Q: Which surface does this antibody Fv cover on UPF0213 protein DVU_3309 from Nitratidesulfovibrio vulgaris?

Target: MPNGKADEVWFVYLLRCADGTLYCGVTNNIERRLTQHHRGRGARYTRGRAPFILLGHAPFPGRGEAQRVEYRIKRQPTDQKLACLATIGGDAFVAGALQSAPAEGITWNP

Starting Fv: VH: QVQLVQSGAEVKKPGASVKVSCKAFGYTFTSSAIHWVRQAPGQGLEWVGWINPDSGGTNYAQKFQGRVTMTRDTSISTAYMELSRLRSDDTAVYYCARLRFTLNSLDIWGQGTMVTVSS VL: DIQMTQSPSSVSASVGDRVTIACRASESIYNLLNWYQQRPGKAPQLLIYAASRLQSGVPSRFSGSGSGTDFTLTINSLQPEDFATYYCQQIYQFPLTFGGGTKLEIK

In silico complex, binder last:
Amino acid sequence: MPNGKADEVWFVYLLRCADGTLYCGVTNNIERRLTQHHRGRGARYTRGRAPFILLGHAPFPGRGEAQRVEYRIKRQPTDQKLACLATIGGDAFVAGALQSAPAEGITWNP
Amino acid sequence: QVQLVQSGAEVKKPGASVKVSCKAFGYTFTSSAIHWVRQAPGQGLEWVGWINPDSGGTNYAQKFQGRVTMTRDTSISTAYMELSRLRSDDTAVYYCARLRFTLNSLDIWGQGTMVTVSS
Amino acid sequence: DIQMTQSPSSVSASVGDRVTIACRASESIYNLLNWYQQRPGKAPQLLIYAASRLQSGVPSRFSGSGSGTDFTLTINSLQPEDFATYYCQQIYQFPLTFGGGTKLEIK
Repeated sequence: MPNGKADEVWFVYLLRCADGTLYCGVTNNIERRLTQHHRGRGARYTRGRAPFILLGHAPFPGRGEAQRVEYRIKRQPTDQKLACLATIGGDAFVAGALQSAPAEGITWNP
Repeated sequence: QVQLVQSGAEVKKPGASVKVSCKAFGYTFTSSAIHWVRQAPGQGLEWVGWINPDSGGTNYAQKFQGRVTMTRDTSISTAYMELSRLRSDDTAVYYCARLRFTLNSLDIWGQGTMVTVSS
Repeated sequence: DIQMTQSPSSVSASVGDRVTIACRASESIYNLLNWYQQRPGKAPQLLIYAASRLQSGVPSRFSGSGSGTDFTLTINSLQPEDFATYYCQQIYQFPLTFGGGTKLEIK
């Protein structure tokens, strides 16, 4: 098989929890995962810590690579975790909002 | 259409409480956080706190901790903010706004509720 | 808390002018910055998110730029309906904080 064909895209992402702590996770569907977190069905750590701010995310080739990145980020001091993800993700790192967030029937009203 | 509609203006005396409602239309109420932001006359915007409408979980700015309570009723898609022990410097327009987490922004705002606290 | 400082506090300009409004965060917030427009007597309305992305339907004469601590909102070819107050807002950490606002007056 071609080498590029074997890798499903996985994301490493960082949330700021309501208590100011950061949560680092991995997923192959970031919008669905964020919805789970907001509904209290995301992870044990994030239950009871809503609301969340999506600080940033980056794509990686395959789950294994994403999990290795997650491990490196979790070892960083809190104030360096986002910078670490930004460095590892390089040009593919996206701070804040999802890259392709669709409109939800909202019309600019001048 | 997507909108947030708030309850009408209130006039209160110092020491009283006020409860403002915010009803959601045109989207799934439990899918987005509701934030409360106030604006004193001629002043800027100040974040009060927020509620997760699905879980009922809340967080408040430190300045309001102990005086504000945010609740919701999912059966009528309505969020509430109650502010107690009112002071004259609580006079403001109180807005509810939806945080759309995929945009990290307050993309829909209610029309505002004027709360006037005077002797 | 992250302090957001806007400048100028007010500006007076003519229809057709280019107007630039600055916003500075007291610490890096990456691109986690929103801009809101508030017309007199109205609620704020989302204009720009993620520092530079226009909300759906916002006219292309509006643009945002910057990252880290220094951000700019630019209005090209100012229109009469742009008479309003503009607020930046950080969404990097709680409490959410807003700039003091910039009032744009049309000559």

A: It covers a patch of strands, the neighbouring helices and loops, and the C-terminal tail. All structures and outcomes here are computed predictions, with no assay behind them. Numbering is sequential along each chain; binder residues carry VH or VL, and the rest are the target's.

Q: VH R100 salt-bridges E104 and hydrogen-bonds to the P102 backbone. Is a candidate with VH R100N at least as good as the start?

A: Yes, it matches it in prediction. The asparagine rests against P102 without either bond, suggesting both are dispensable. The start remains the incumbent, since only an improvement is carried forward.

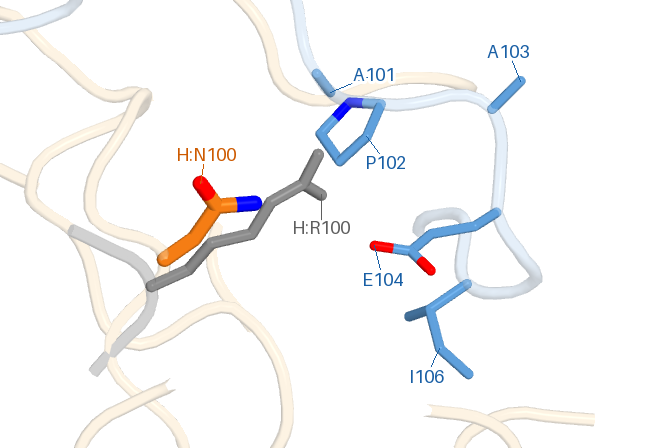
VH R100N near P102 and E104, with the old side chain gray, the new one orange and target residues blue. The close-ups each come from a single predicted structure, whose polar contacts are dashed; the discussion ignores those that don't recur across predictions.

Q: VL I91 lies against I53. With VL I91L and VH R100S, is binding tighter or looser?

A: Neither; predicted binding is similar. The serine has no steady contact and the leucine only grazes I53, so the interface seems to tolerate some loss here.

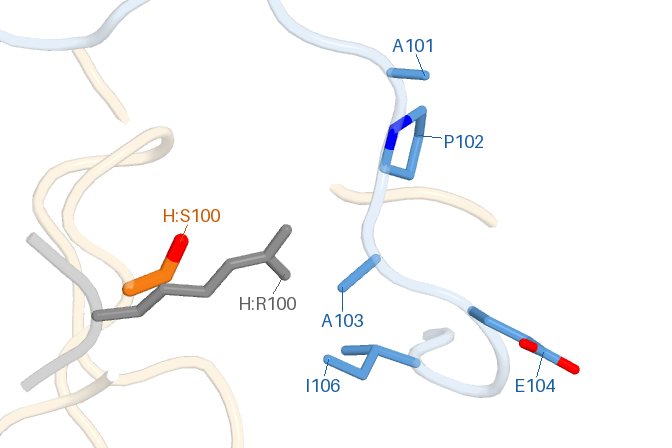
VH R100S near P102, E104 and I106.

Q: VL Y30 touches L82, and VL Q93 touches R16. What do VL Y30I, VL Q93S and VH R100S do together?

A: They impair predicted binding. The isoleucine meets L82 and A95 and VL S93 keeps R16, but VH S100 makes no lasting contact and VH F101 loses H38. The smaller VL side chains may fit less well, though no change is isolated.

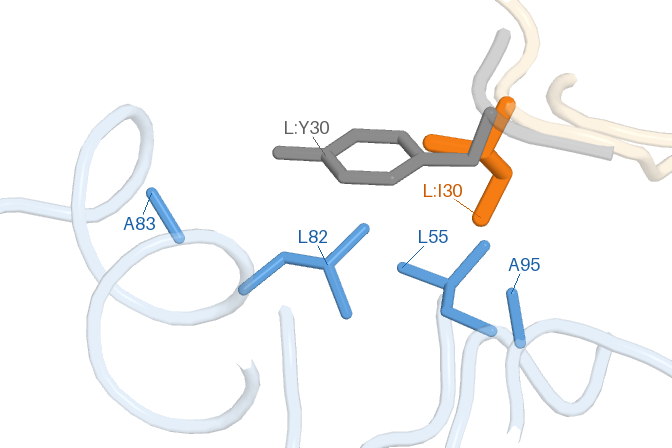
VL Y30I near L82 and A95.

Q: VH S31 has no steady contact, VH L103 grazes A97 and A101, and VL F94 sits against A18 and I53. Do VH S31N, VH L103R and VL F94W cost anything?

A: No, predicted binding improves, and all three enter the incumbent. VH N31 hydrogen-bonds to R39, while VH R103 still only skims the tail. VL W94 adds contact with P51 and a hydrogen bond to the C17 backbone. The longer amide and the broader ring with its NH donor are both plausible contributors.

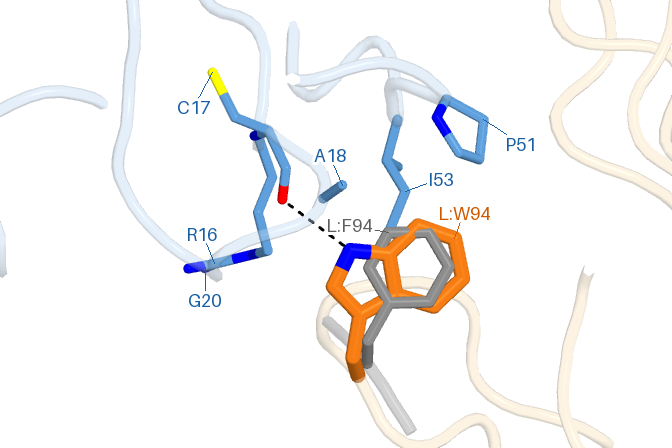
VL F94W near C17, A18, P51 and I53.

Q: VH S105 has no steady target contact. Does VH S105I tighten or loosen the complex?

A: It tightens the modelled complex and is kept. The isoleucine also lacks a steady partner, so its contacts do not explain the gain. It may reshape CDR-H3, where VH T102 gains L34 and VH F101 loses H38.

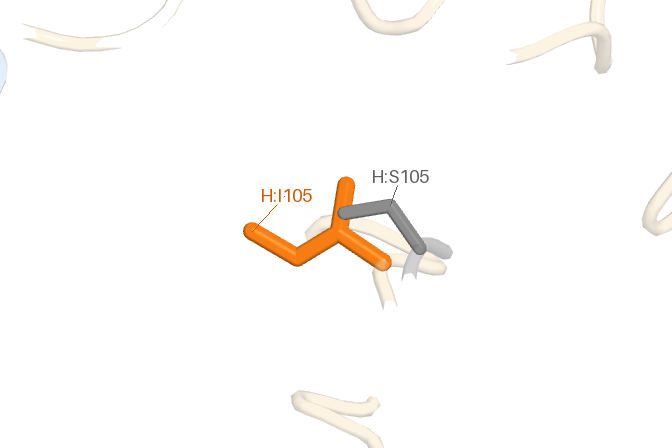
VH S105I, with no target residue close enough to draw.

Q: VL L32 touches L55, A95 and G96. Does VL L32M retain, exceed or fall short of the incumbent's binding?

A: It retains it in the model. Methionine covers the same residues, probably because it is similarly sized and hydrophobic.

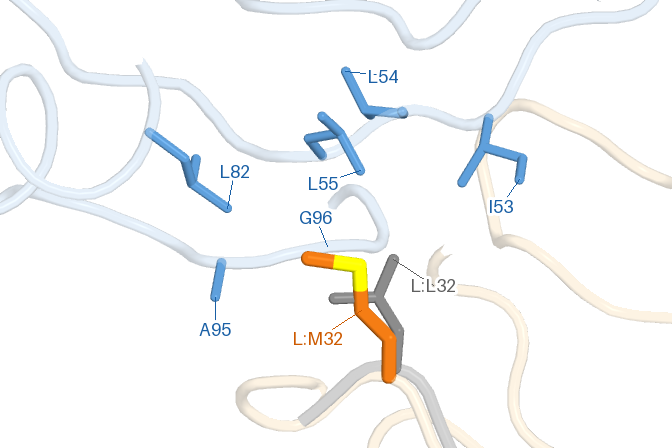
VL L32M near L55, A95 and G96.

Q: VH L99 brushes F52, and VH R100 pairs with E104. Does a candidate with VH L99F and VH R100E at least equal the incumbent?

A: Yes, it is predicted to match it. The phenylalanine still only brushes F52, and the glutamate lies against P102. VH R98 picks up a salt bridge to E104, which may cushion the charge reversal.

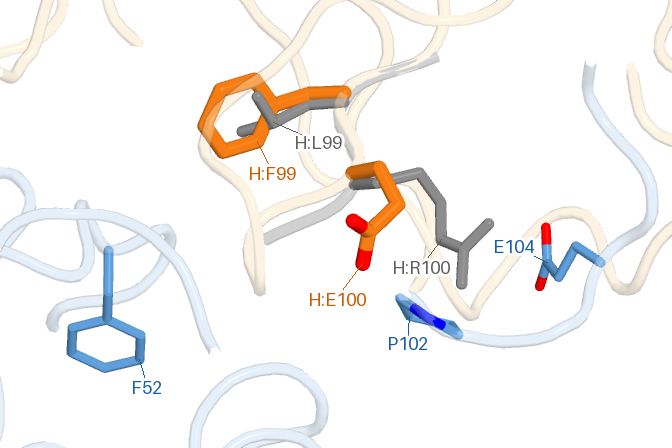
VH R100E and VH L99F near F52, P102 and E104.

Q: VL N31 touches A95 and hydrogen-bonds to its backbone, while VL I91 meets I53. Do VL N31S and VL I91L make binding tighter or looser?

A: Computed binding is about the same. The serine scarcely reaches A95, and the leucine keeps I53. A new hydrogen bond from VH N59 to the A18 backbone may offset the lost one.

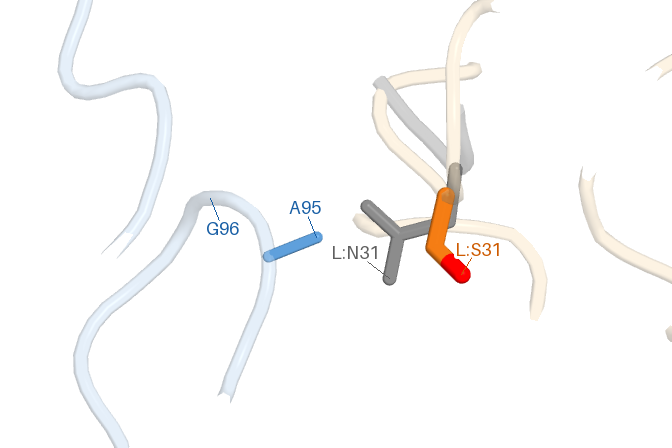
VL N31S near A95 and G96.

Q: VH A33 rests on P51, and VH R100 still pairs with E104. What is the effect of VH A33G with VH R100S?

A: They enhance predicted binding, and both join the incumbent. The glycine grazes H38 and the serine has no steady partner, but VH W50 gains A50, VH N59 gains P51, and VH N52 bonds to the H38 backbone. Less bulk may let CDR-H2 settle against the target, though neither change can take sole credit.

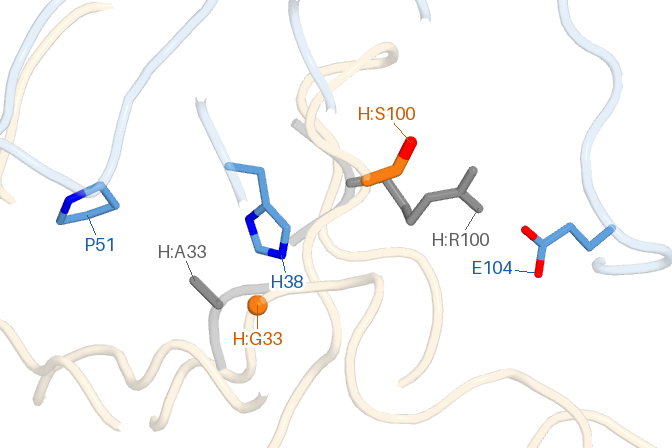
VH A33G and VH R100S near H38, P51 and E104.

Q: Given that bond from VH N52 to H38, does VH N52Q cost any binding?

A: No, predicted binding holds. Glutamine keeps the bond and also touches R39, so either amide length appears to serve.

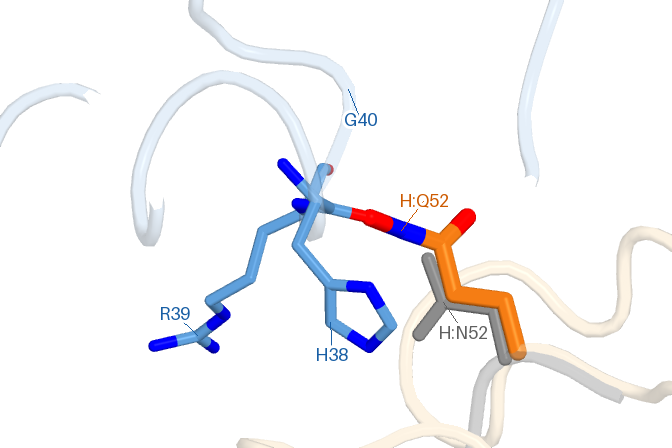
VH N52Q near H38 and R39.

Q: VH T30 skims H38 and R39, VH N31 hydrogen-bonds to both, and VL Q55 bonds to the I106 backbone. Do VH T30Y, VH N31D and VL Q55W tighten or loosen the complex?

A: Neither, in the model. VH Y30 and VH D31 both make backbone hydrogen bonds with H38; the tyrosine leans on R39 and the aspartate salt-bridges it. VL W55 trades the hydrogen bond for contact with I106 and W108. Gains and losses may cancel.

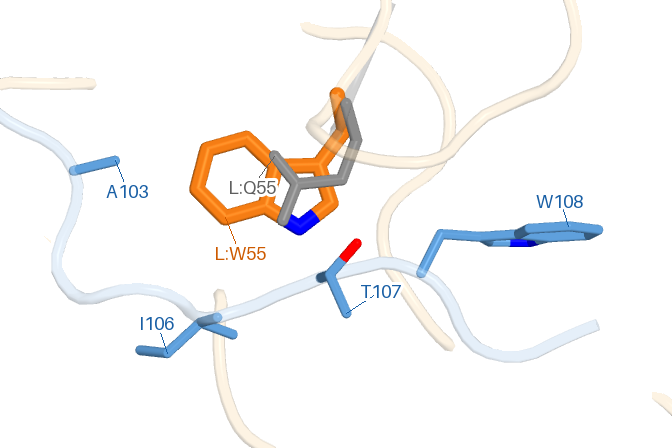
VL Q55W near I106 and W108.

Q: VH W50 covers A50 and P51, and VH D107 touches I106. Does VH W50Y with VH D107W retain, exceed or fall short of the incumbent's binding?

A: It is expected to retain it. The tyrosine covers the same pair, and the tryptophan spans P102, E104 and I106. VH N52 loses its bond to H38, perhaps balancing the added tail contact.

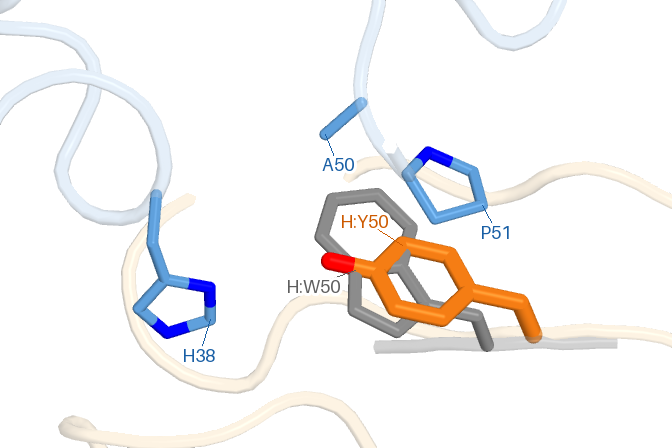
VH W50Y near H38, A50 and P51.

Q: VH G33 grazes H38, VH F101 nestles among L15, L34, F52 and I53, and VH R103 skims the tail. Does a candidate with VH G33A, VH F101G and VH R103Q measure up to the incumbent?

A: No, its predicted binding falls short. The alanine regains P51 and the glutamine meets A101, but VH G101 only brushes H38, F52 and L54, and VH N31 loses its hydrogen bonds. Emptying the hydrophobic pocket is a likely cause, although the other changes may contribute.

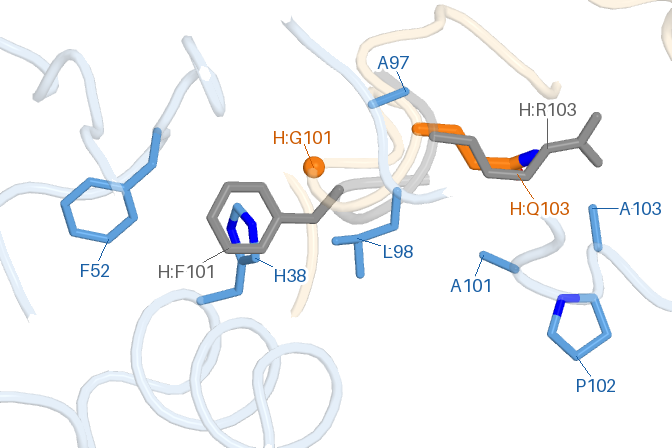
VH F101G and VH R103Q near H38, F52 and A101.

Q: In that same pocket, does VH F101L alone give tighter or looser binding?

A: Neither; it is predicted to bind about as well. Leucine misses L15 but keeps L34, F52 and I53, suggesting that hydrophobic bulk matters more than an aromatic ring.

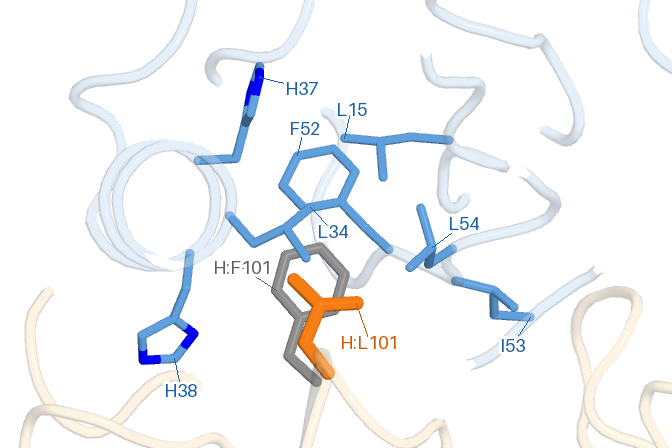
VH F101L near L15, L34, F52 and I53.

Q: VH F101 and VL I91 both touch I53. What does combining VH F101L with VL I91L do?

A: It impairs modelled binding. Both leucines still reach I53, but VH R98 loses E104 and VL Q37 loses W108. Each change is tolerated in other candidates, so reshaping both contacts with I53 at once may shift the overall fit.

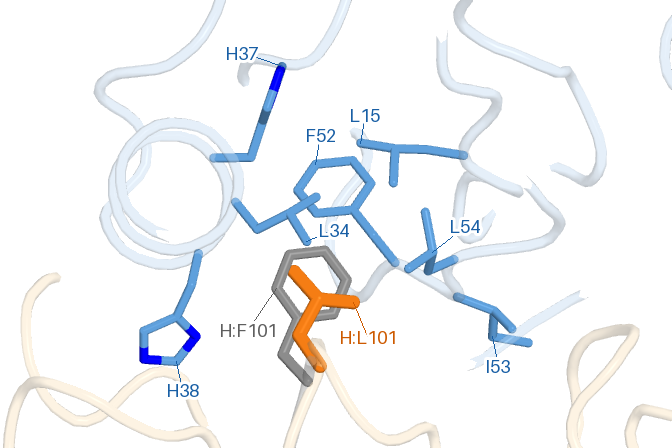
VH F101L near L34, F52, I53 and L54.

Q: Which design is best overall?

A: The one carrying VH S31N, VH A33G, VH R100S, VH L103R, VH S105I and VL F94W. It is predicted to bind far better than the start, with a confidently modelled interface.

Its sequence: VH: QVQLVQSGAEVKKPGASVKVSCKAFGYTFTNSGIHWVRQAPGQGLEWVGWINPDSGGTNYAQKFQGRVTMTRDTSISTAYMELSRLRSDDTAVYYCARLSFTRNILDIWGQGTMVTVSS VL: DIQMTQSPSSVSASVGDRVTIACRASESIYNLLNWYQQRPGKAPQLLIYAASRLQSGVPSRFSGSGSGTDFTLTINSLQPEDFATYYCQQIYQWPLTFGGGTKLEIK

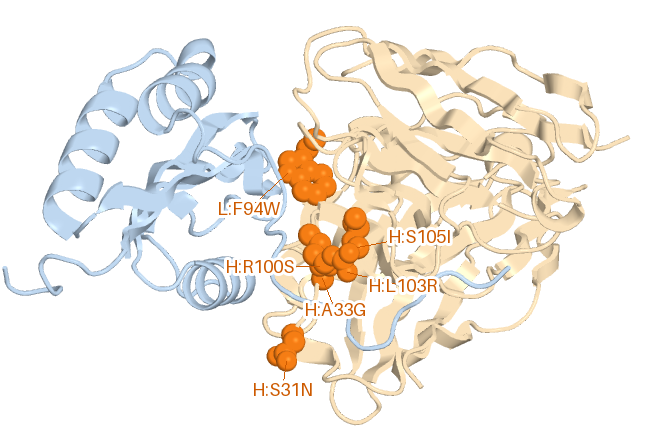
The whole final complex, with the target pale blue, the binder pale orange and side chains that differ from the start as orange spheres.

Q: What does this target want from a binder?

A: The predictions favor a hydrophobic centre: a bulky side chain at VH 101 against L34, F52 and I53, aromatics at VH 50 and VL 94 around P51, isoleucine at VL 91, and leucine or methionine at VL 32 over L55. Around it, amides at VH 31, VH 52 and VH 104 hydrogen-bond to R39, H38 and L54, while the VL framework cradles W108.

They also favor isoleucine at VH 105, despite no steady target contact, and the pairing of small residues at VH 33 and VH 100. A salt bridge from VH 100 appears unnecessary, and candidates with extra aromatics along the tail show no predicted gain. The combinations to avoid are those that strip VH 101 to glycine, put leucine at both VH 101 and VL 91, or shrink VL 30, VL 93 and VH 100 together.